User: What stands out at this site on the PEP-CTERM sorting domain-containing protein from Inhella?

Reply: A tryptophan, the site's only helical residue, amid strands and loops. Every structure and outcome here reflects a prediction model's reading of the interface, and none is a laboratory measurement.

User: The target is: MIQTFRRHVAGLFAALSLAAAGTASAAPVLGAQLYWQGGDVTIEVQATSAGFTSELRLFNPNATSTFIAYNAPNGNPVGTTVTLNTAWLDTLYNVGDELKFGIYVTNTGNTFYLGSAARNADGVIHGTIDNTARAGWLRVGFEDLYGGGDRDYDDNVFDFRGSVRTTAQVSEPAALALVGLALVGAGFARRRGQRA

The starting nanobody is: QVQLQESGGGLVQAGGSLRLSCAASGSVSSINGMGWYRQAPGKQRELVAVIYGDGIIYADSVKGRFTISRDNAKNTVYLQMDSLRPEDTAVYYCNAKNFKVIGEEYWGQGTQVTVSS

Numbering each chain sequentially, where do they meet?

Reply: In CDR3, binder I102 lies against target T66, I68, L84 and W88. Binder E105 forms a salt bridge with target R57, while binder K97 sits near that same positive charge and against target F67. CDR2 covers target T53 and Y70. In the framework, binder Y37 and L47 hydrogen-bond to target E55 and Y104, respectively.

User: Is binding lost with Y52M and F99M?

Reply: No, predicted binding improves, and this variant becomes the running best. In CDR2, position 52 keeps target Y70 and trades N76 for G75. In CDR3, F99 only grazes target N76 and T81, whereas M99 rests on F67 and Y70. Flexible methionines may fit around these rings better, though neither mutation is tested alone.

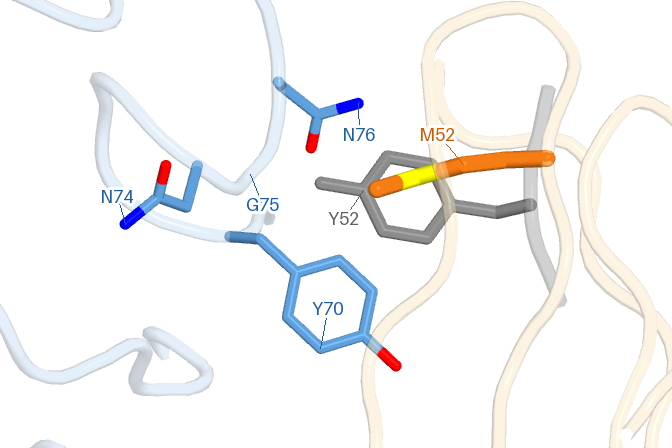
Y52M near target Y70, G75 and N76, with the old side chain gray, the new one orange and target residues blue. Throughout, dashed lines are the polar contacts of just the one model drawn; the text goes by what most predictions agree on, which may be fewer bonds.

User: Briefly: V28I with K100V, and binding?

Reply: The pair is predicted to impair it. Neither position 28 in CDR1 nor 100 in CDR3 holds a steady contact before or after, and binder I102 even gains target V82. The contacts don't explain the decline.

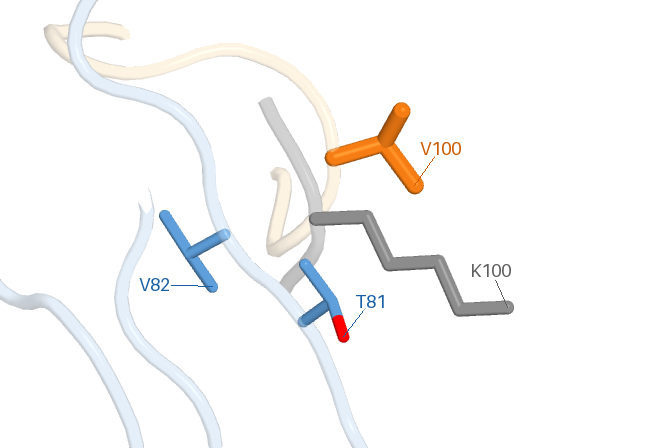
K100V near target T81 and V82.

User: How does the D54R, M99F variant stack up against the running best?

Reply: Behind it on predicted binding. In CDR2, D54 leans on target P77, but arginine finds no lasting partner. F99 reaches target F67 and Y70 just as methionine does, so the contacts point tentatively to position 54.

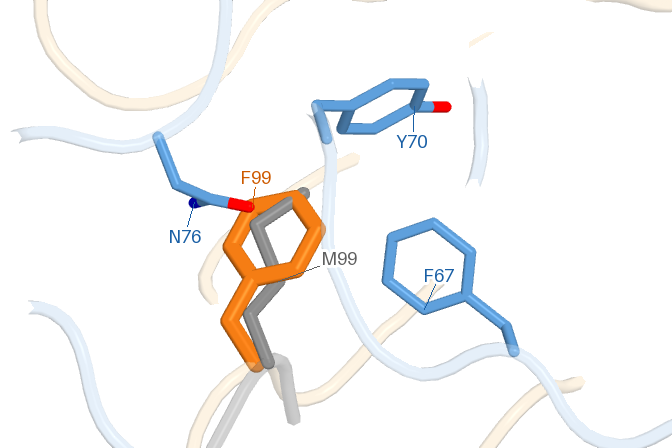
M99F beside target F67, Y70 and N76.

User: Is binding lost with D54I alone?

Reply: Yes, predicted binding declines sharply. Isoleucine still meets target P77, but the nanobody shifts. Aspartate may support the CDR2 turn in a way a branched, greasy side chain cannot.

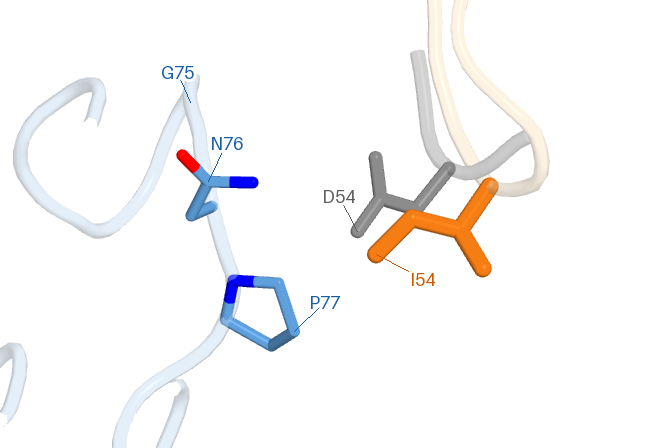
D54I beside target G75, N76 and P77.

User: Briefly: V50A, K100E and I102F?

Reply: They improve predicted binding, and all three carry forward. F102 keeps the isoleucine's contacts with target T66, L84 and W88 and adds I68 and V82, plausibly filling this hydrophobic patch more completely. E100 brushes target N76 and T80 through V82, where lysine has no steady contact. In CDR2, the smaller A50 nearly lets go of target Y70.

Elsewhere, binder M52 gains target T53, while binder I57 loses Y70 and M99 loses F67. The credit belongs to the set.

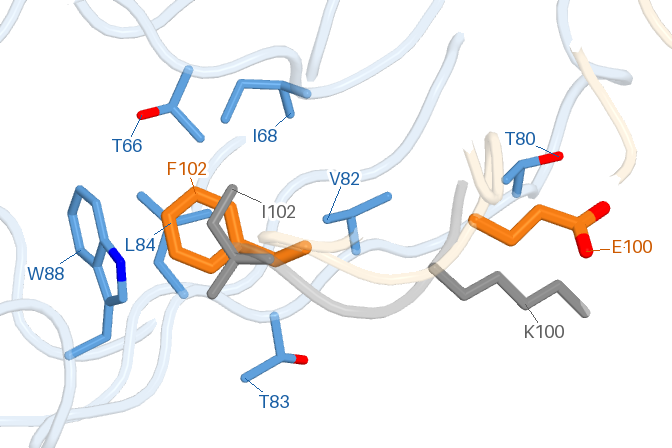
I102F and K100E with target T66, I68, T80, V82, L84 and W88.

User: How does M52V with I57H compare with the running best?

Reply: Far behind in the predictions. Both sit in CDR2. V52 keeps target Y70 but swaps T53 for G75, and H57 keeps T53 but drops T106. Binder K97 also loses its hydrogen bond to target Y70. Valine may be too short, or histidine awkwardly shaped.

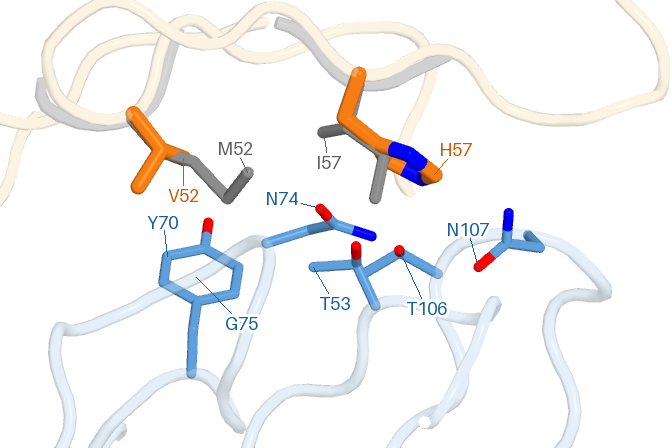
I57H and M52V near target T53, Y70, G75 and T106.

User: Is binding lost with I57K and K97M?

Reply: Yes, predicted binding falls steeply, and the model cannot place the nanobody reliably. In the running best, I57 touches target T53 and T106, while K97 lies along F67 and hydrogen-bonds to Y70. Methionine lacks that donor, and a lysine at 57 adds charge, so either could be responsible.

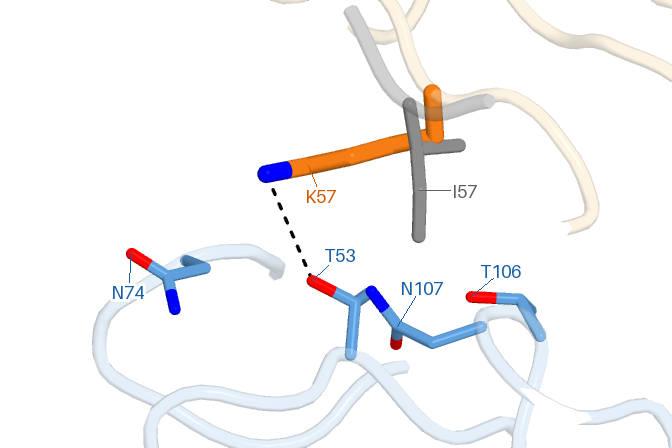
I57K near target T53, T106 and N107.

User: Briefly: E100V and binding?

Reply: It impairs predicted binding. Both side chains skim target T80, T81 and V82, and only glutamate also brushes N76. Such light contacts explain little, though this largely polar edge may prefer a polar neighbor.

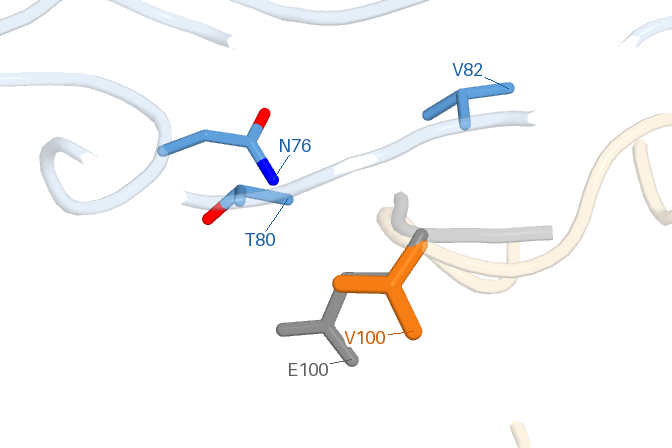
E100V near target N76, T80 and V82.

User: Where does the K97V, F102W, E105L variant stand against the running best?

Reply: Far behind on predicted binding, with no dependable pose. These CDR3 mutations remove the groups that hydrogen-bond to target Y70 and pair with target R57, and put a larger ring at the hydrophobic patch. Their effects can't be separated.

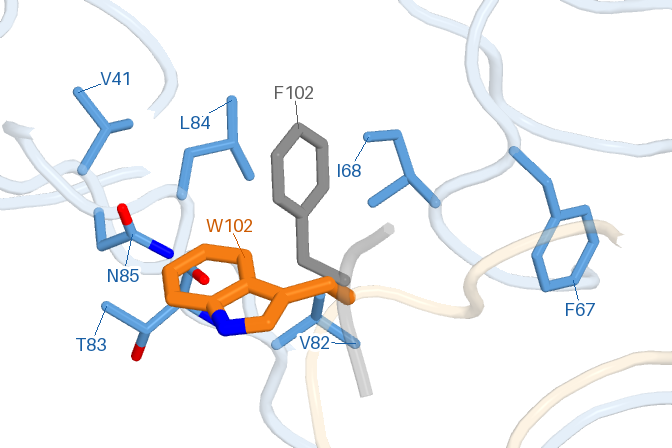
F102W near target I68, V82 and L84, with the variant overlaid on the earlier pose.

User: Is binding lost with I57L and Y58W?

Reply: Yes, it drops heavily in the model, and the nanobody docks differently. Position 57 leaves target T53 and T106 for V82, L84 and W88. Its neighbor 58, formerly just grazing target N107, meets T83 and N85, with a backbone hydrogen bond to T83. A greasier CDR2 may be drawn to the patch that F102 otherwise occupies.

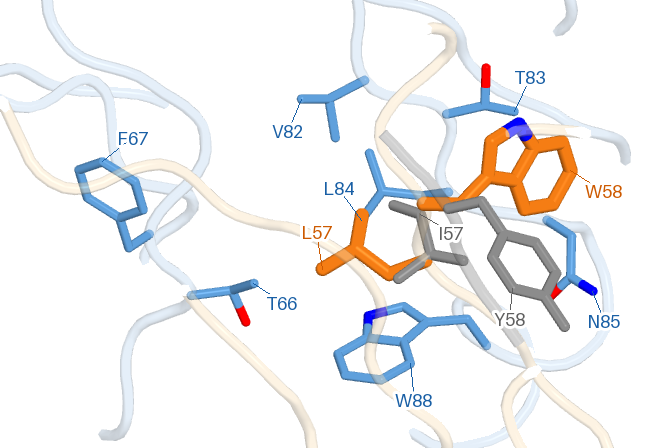
I57L and Y58W near target V82, T83, L84, N85 and W88, with the old binder overlaid on the new pose.

User: Briefly: A59V and binding?

Reply: It severely impairs predicted binding, leaving the placement uncertain. A59, at the end of CDR2, lightly touches target T106 and N107. There may be no room for more than a methyl group beside that loop.

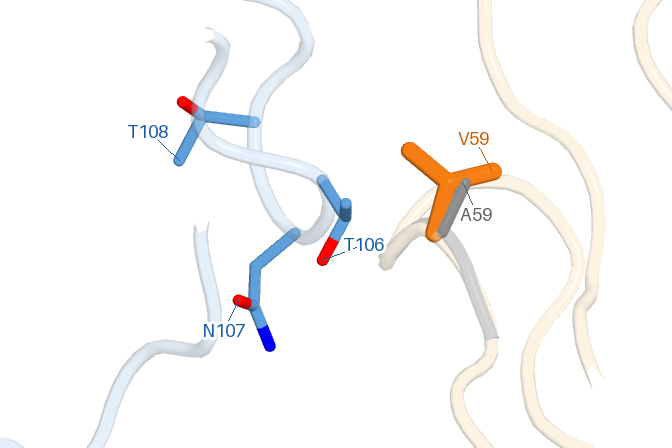
A59V near target T106, N107 and T108, with the variant overlaid on the earlier pose.

User: How does F102P stack up against the running best?

Reply: Far behind on computed binding. Proline keeps target V82 and L84 and adds T83, but gives up T66, I68 and W88. Binder K97 and M99 also lose hydrogen bonds to target Y70 and N76, respectively. Proline probably covers too little of the patch and may distort CDR3.

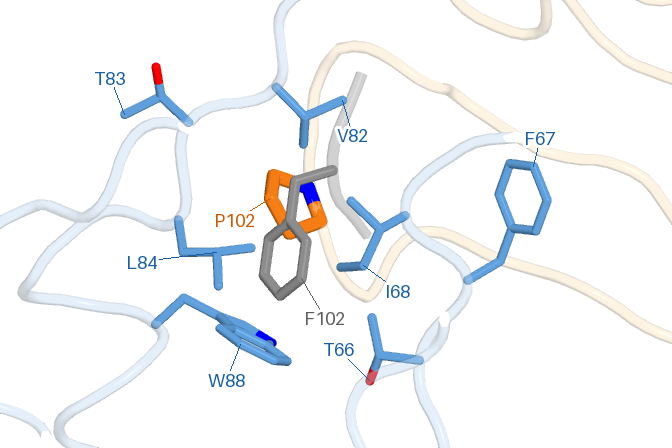
F102P with target T66, I68, V82, T83, L84 and W88.

User: Is binding lost with A50Q and K97L?

Reply: Yes, the predicted decline is large. L97 keeps target F67 but cannot hydrogen-bond to Y70. Q50 makes such a bond instead, pressing against a ring that alanine only skims. The pose shifts, and binder L47, M52 and I57 lose contact with target Y104, T53 and T106, respectively. Supplying the bond from elsewhere apparently doesn't compensate.

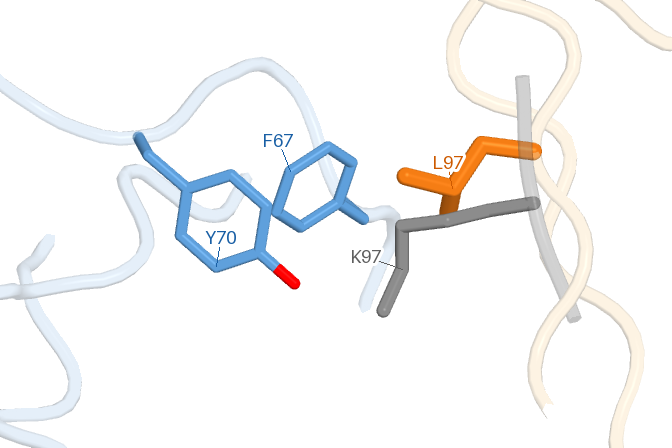
K97L beside target F67 and Y70.

User: Briefly: A59Y, K97F and E100Q?

Reply: They greatly impair predicted binding, and no trustworthy pose emerges. Tyrosine adds bulk by target T106 and N107, phenylalanine removes the donor to target Y70, and glutamine neutralizes a lightly touching side chain. Crowding at 59 would fit the A59V result, but isn't isolated here.

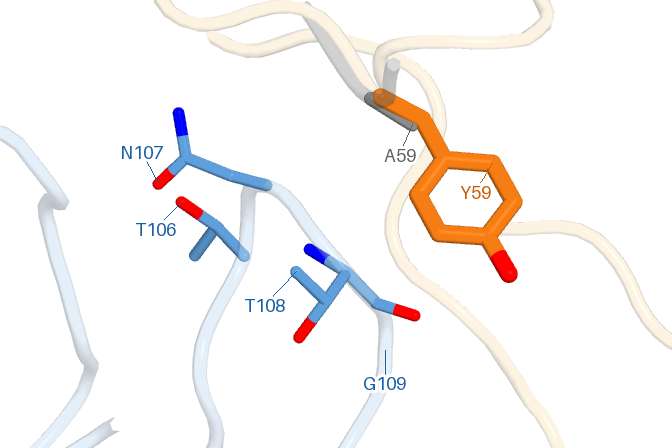
A59Y near target T106, N107 and T108, with the variant overlaid on the earlier pose.

User: How does I57N compare with the running best?

Reply: Ahead on predicted binding, so it carries forward. Asparagine keeps target T53 and replaces isoleucine's nonpolar contact with T106 by hydrogen bonds to T106 and N107. A compact amide, able to donate and accept, seems well matched to this polar loop.

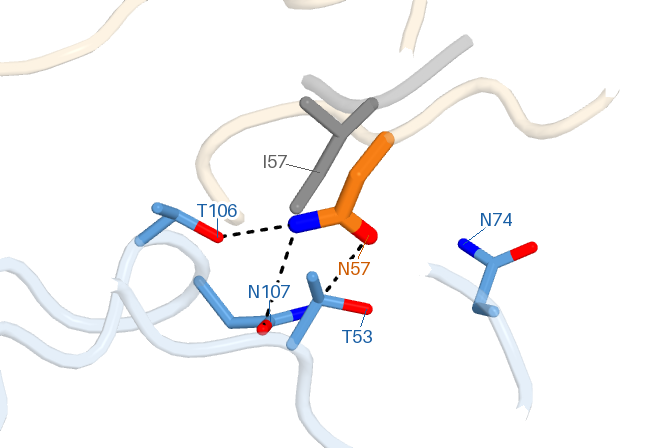
I57N with target T53, T106 and N107.

User: Is binding lost with M52Q, I56T and N57D?

Reply: Yes, predicted binding falls a long way, and the model finds no convincing arrangement. Glutamine puts a polar group where M52 meets target T53 and Y70. Aspartate replaces N57's donor to the T106 and N107 loop with a negative charge. I56, also in CDR2, has no regular contact to lose. No single mutation can be blamed.

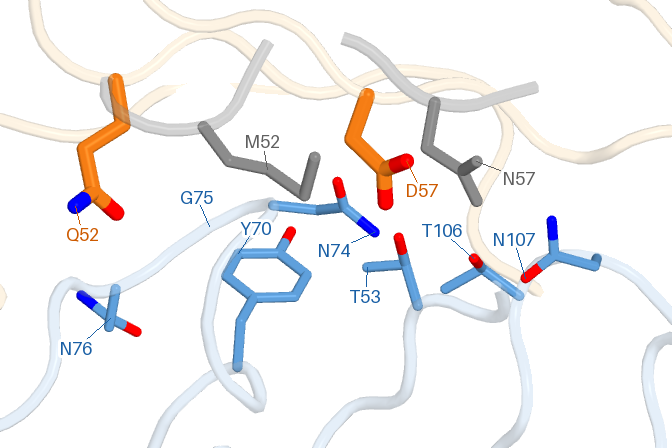
N57D and M52Q near target T53, Y70, T106 and N107.

User: Which design comes out best overall?

Reply: The one carrying V50A, Y52M, I57N, F99M, K100E and I102F. Its modelled interface is confident, and its predicted binding is far better than the start's.

Its sequence is: QVQLQESGGGLVQAGGSLRLSCAASGSVSSINGMGWYRQAPGKQRELVAAIMGDGINYADSVKGRFTISRDNAKNTVYLQMDSLRPEDTAVYYCNAKNMEVFGEEYWGQGTQVTVSS

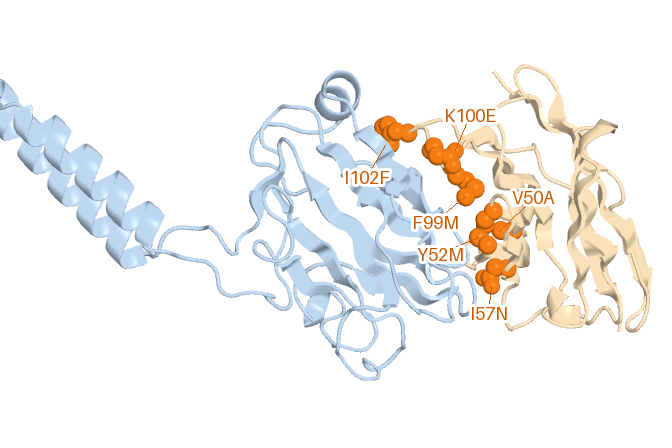
The whole final complex, with the target pale blue, the binder pale orange and side chains that differ from the start as orange spheres.

User: What does this target want from a binder?

Reply: The predictions favor phenylalanine at binder 102, covering the patch around target I68, V82, L84 and W88, and methionines at 52 and 99 against target Y70. Polar partners surround these: binder N57 for target T106 and N107, K97 for Y70, E105 for R57 and Y37 for E55. Framework L47 and D60 add backbone hydrogen bonds to target Y104 and N107.

They also favor keeping binder D54 and E100, and a small residue at 59. Avoid proline at 102, valine at 59 or 100, and isoleucine at 54. Be wary of charge at 57, a greasier CDR2 and hydrophobic replacements for K97, though those appear only alongside other mutations.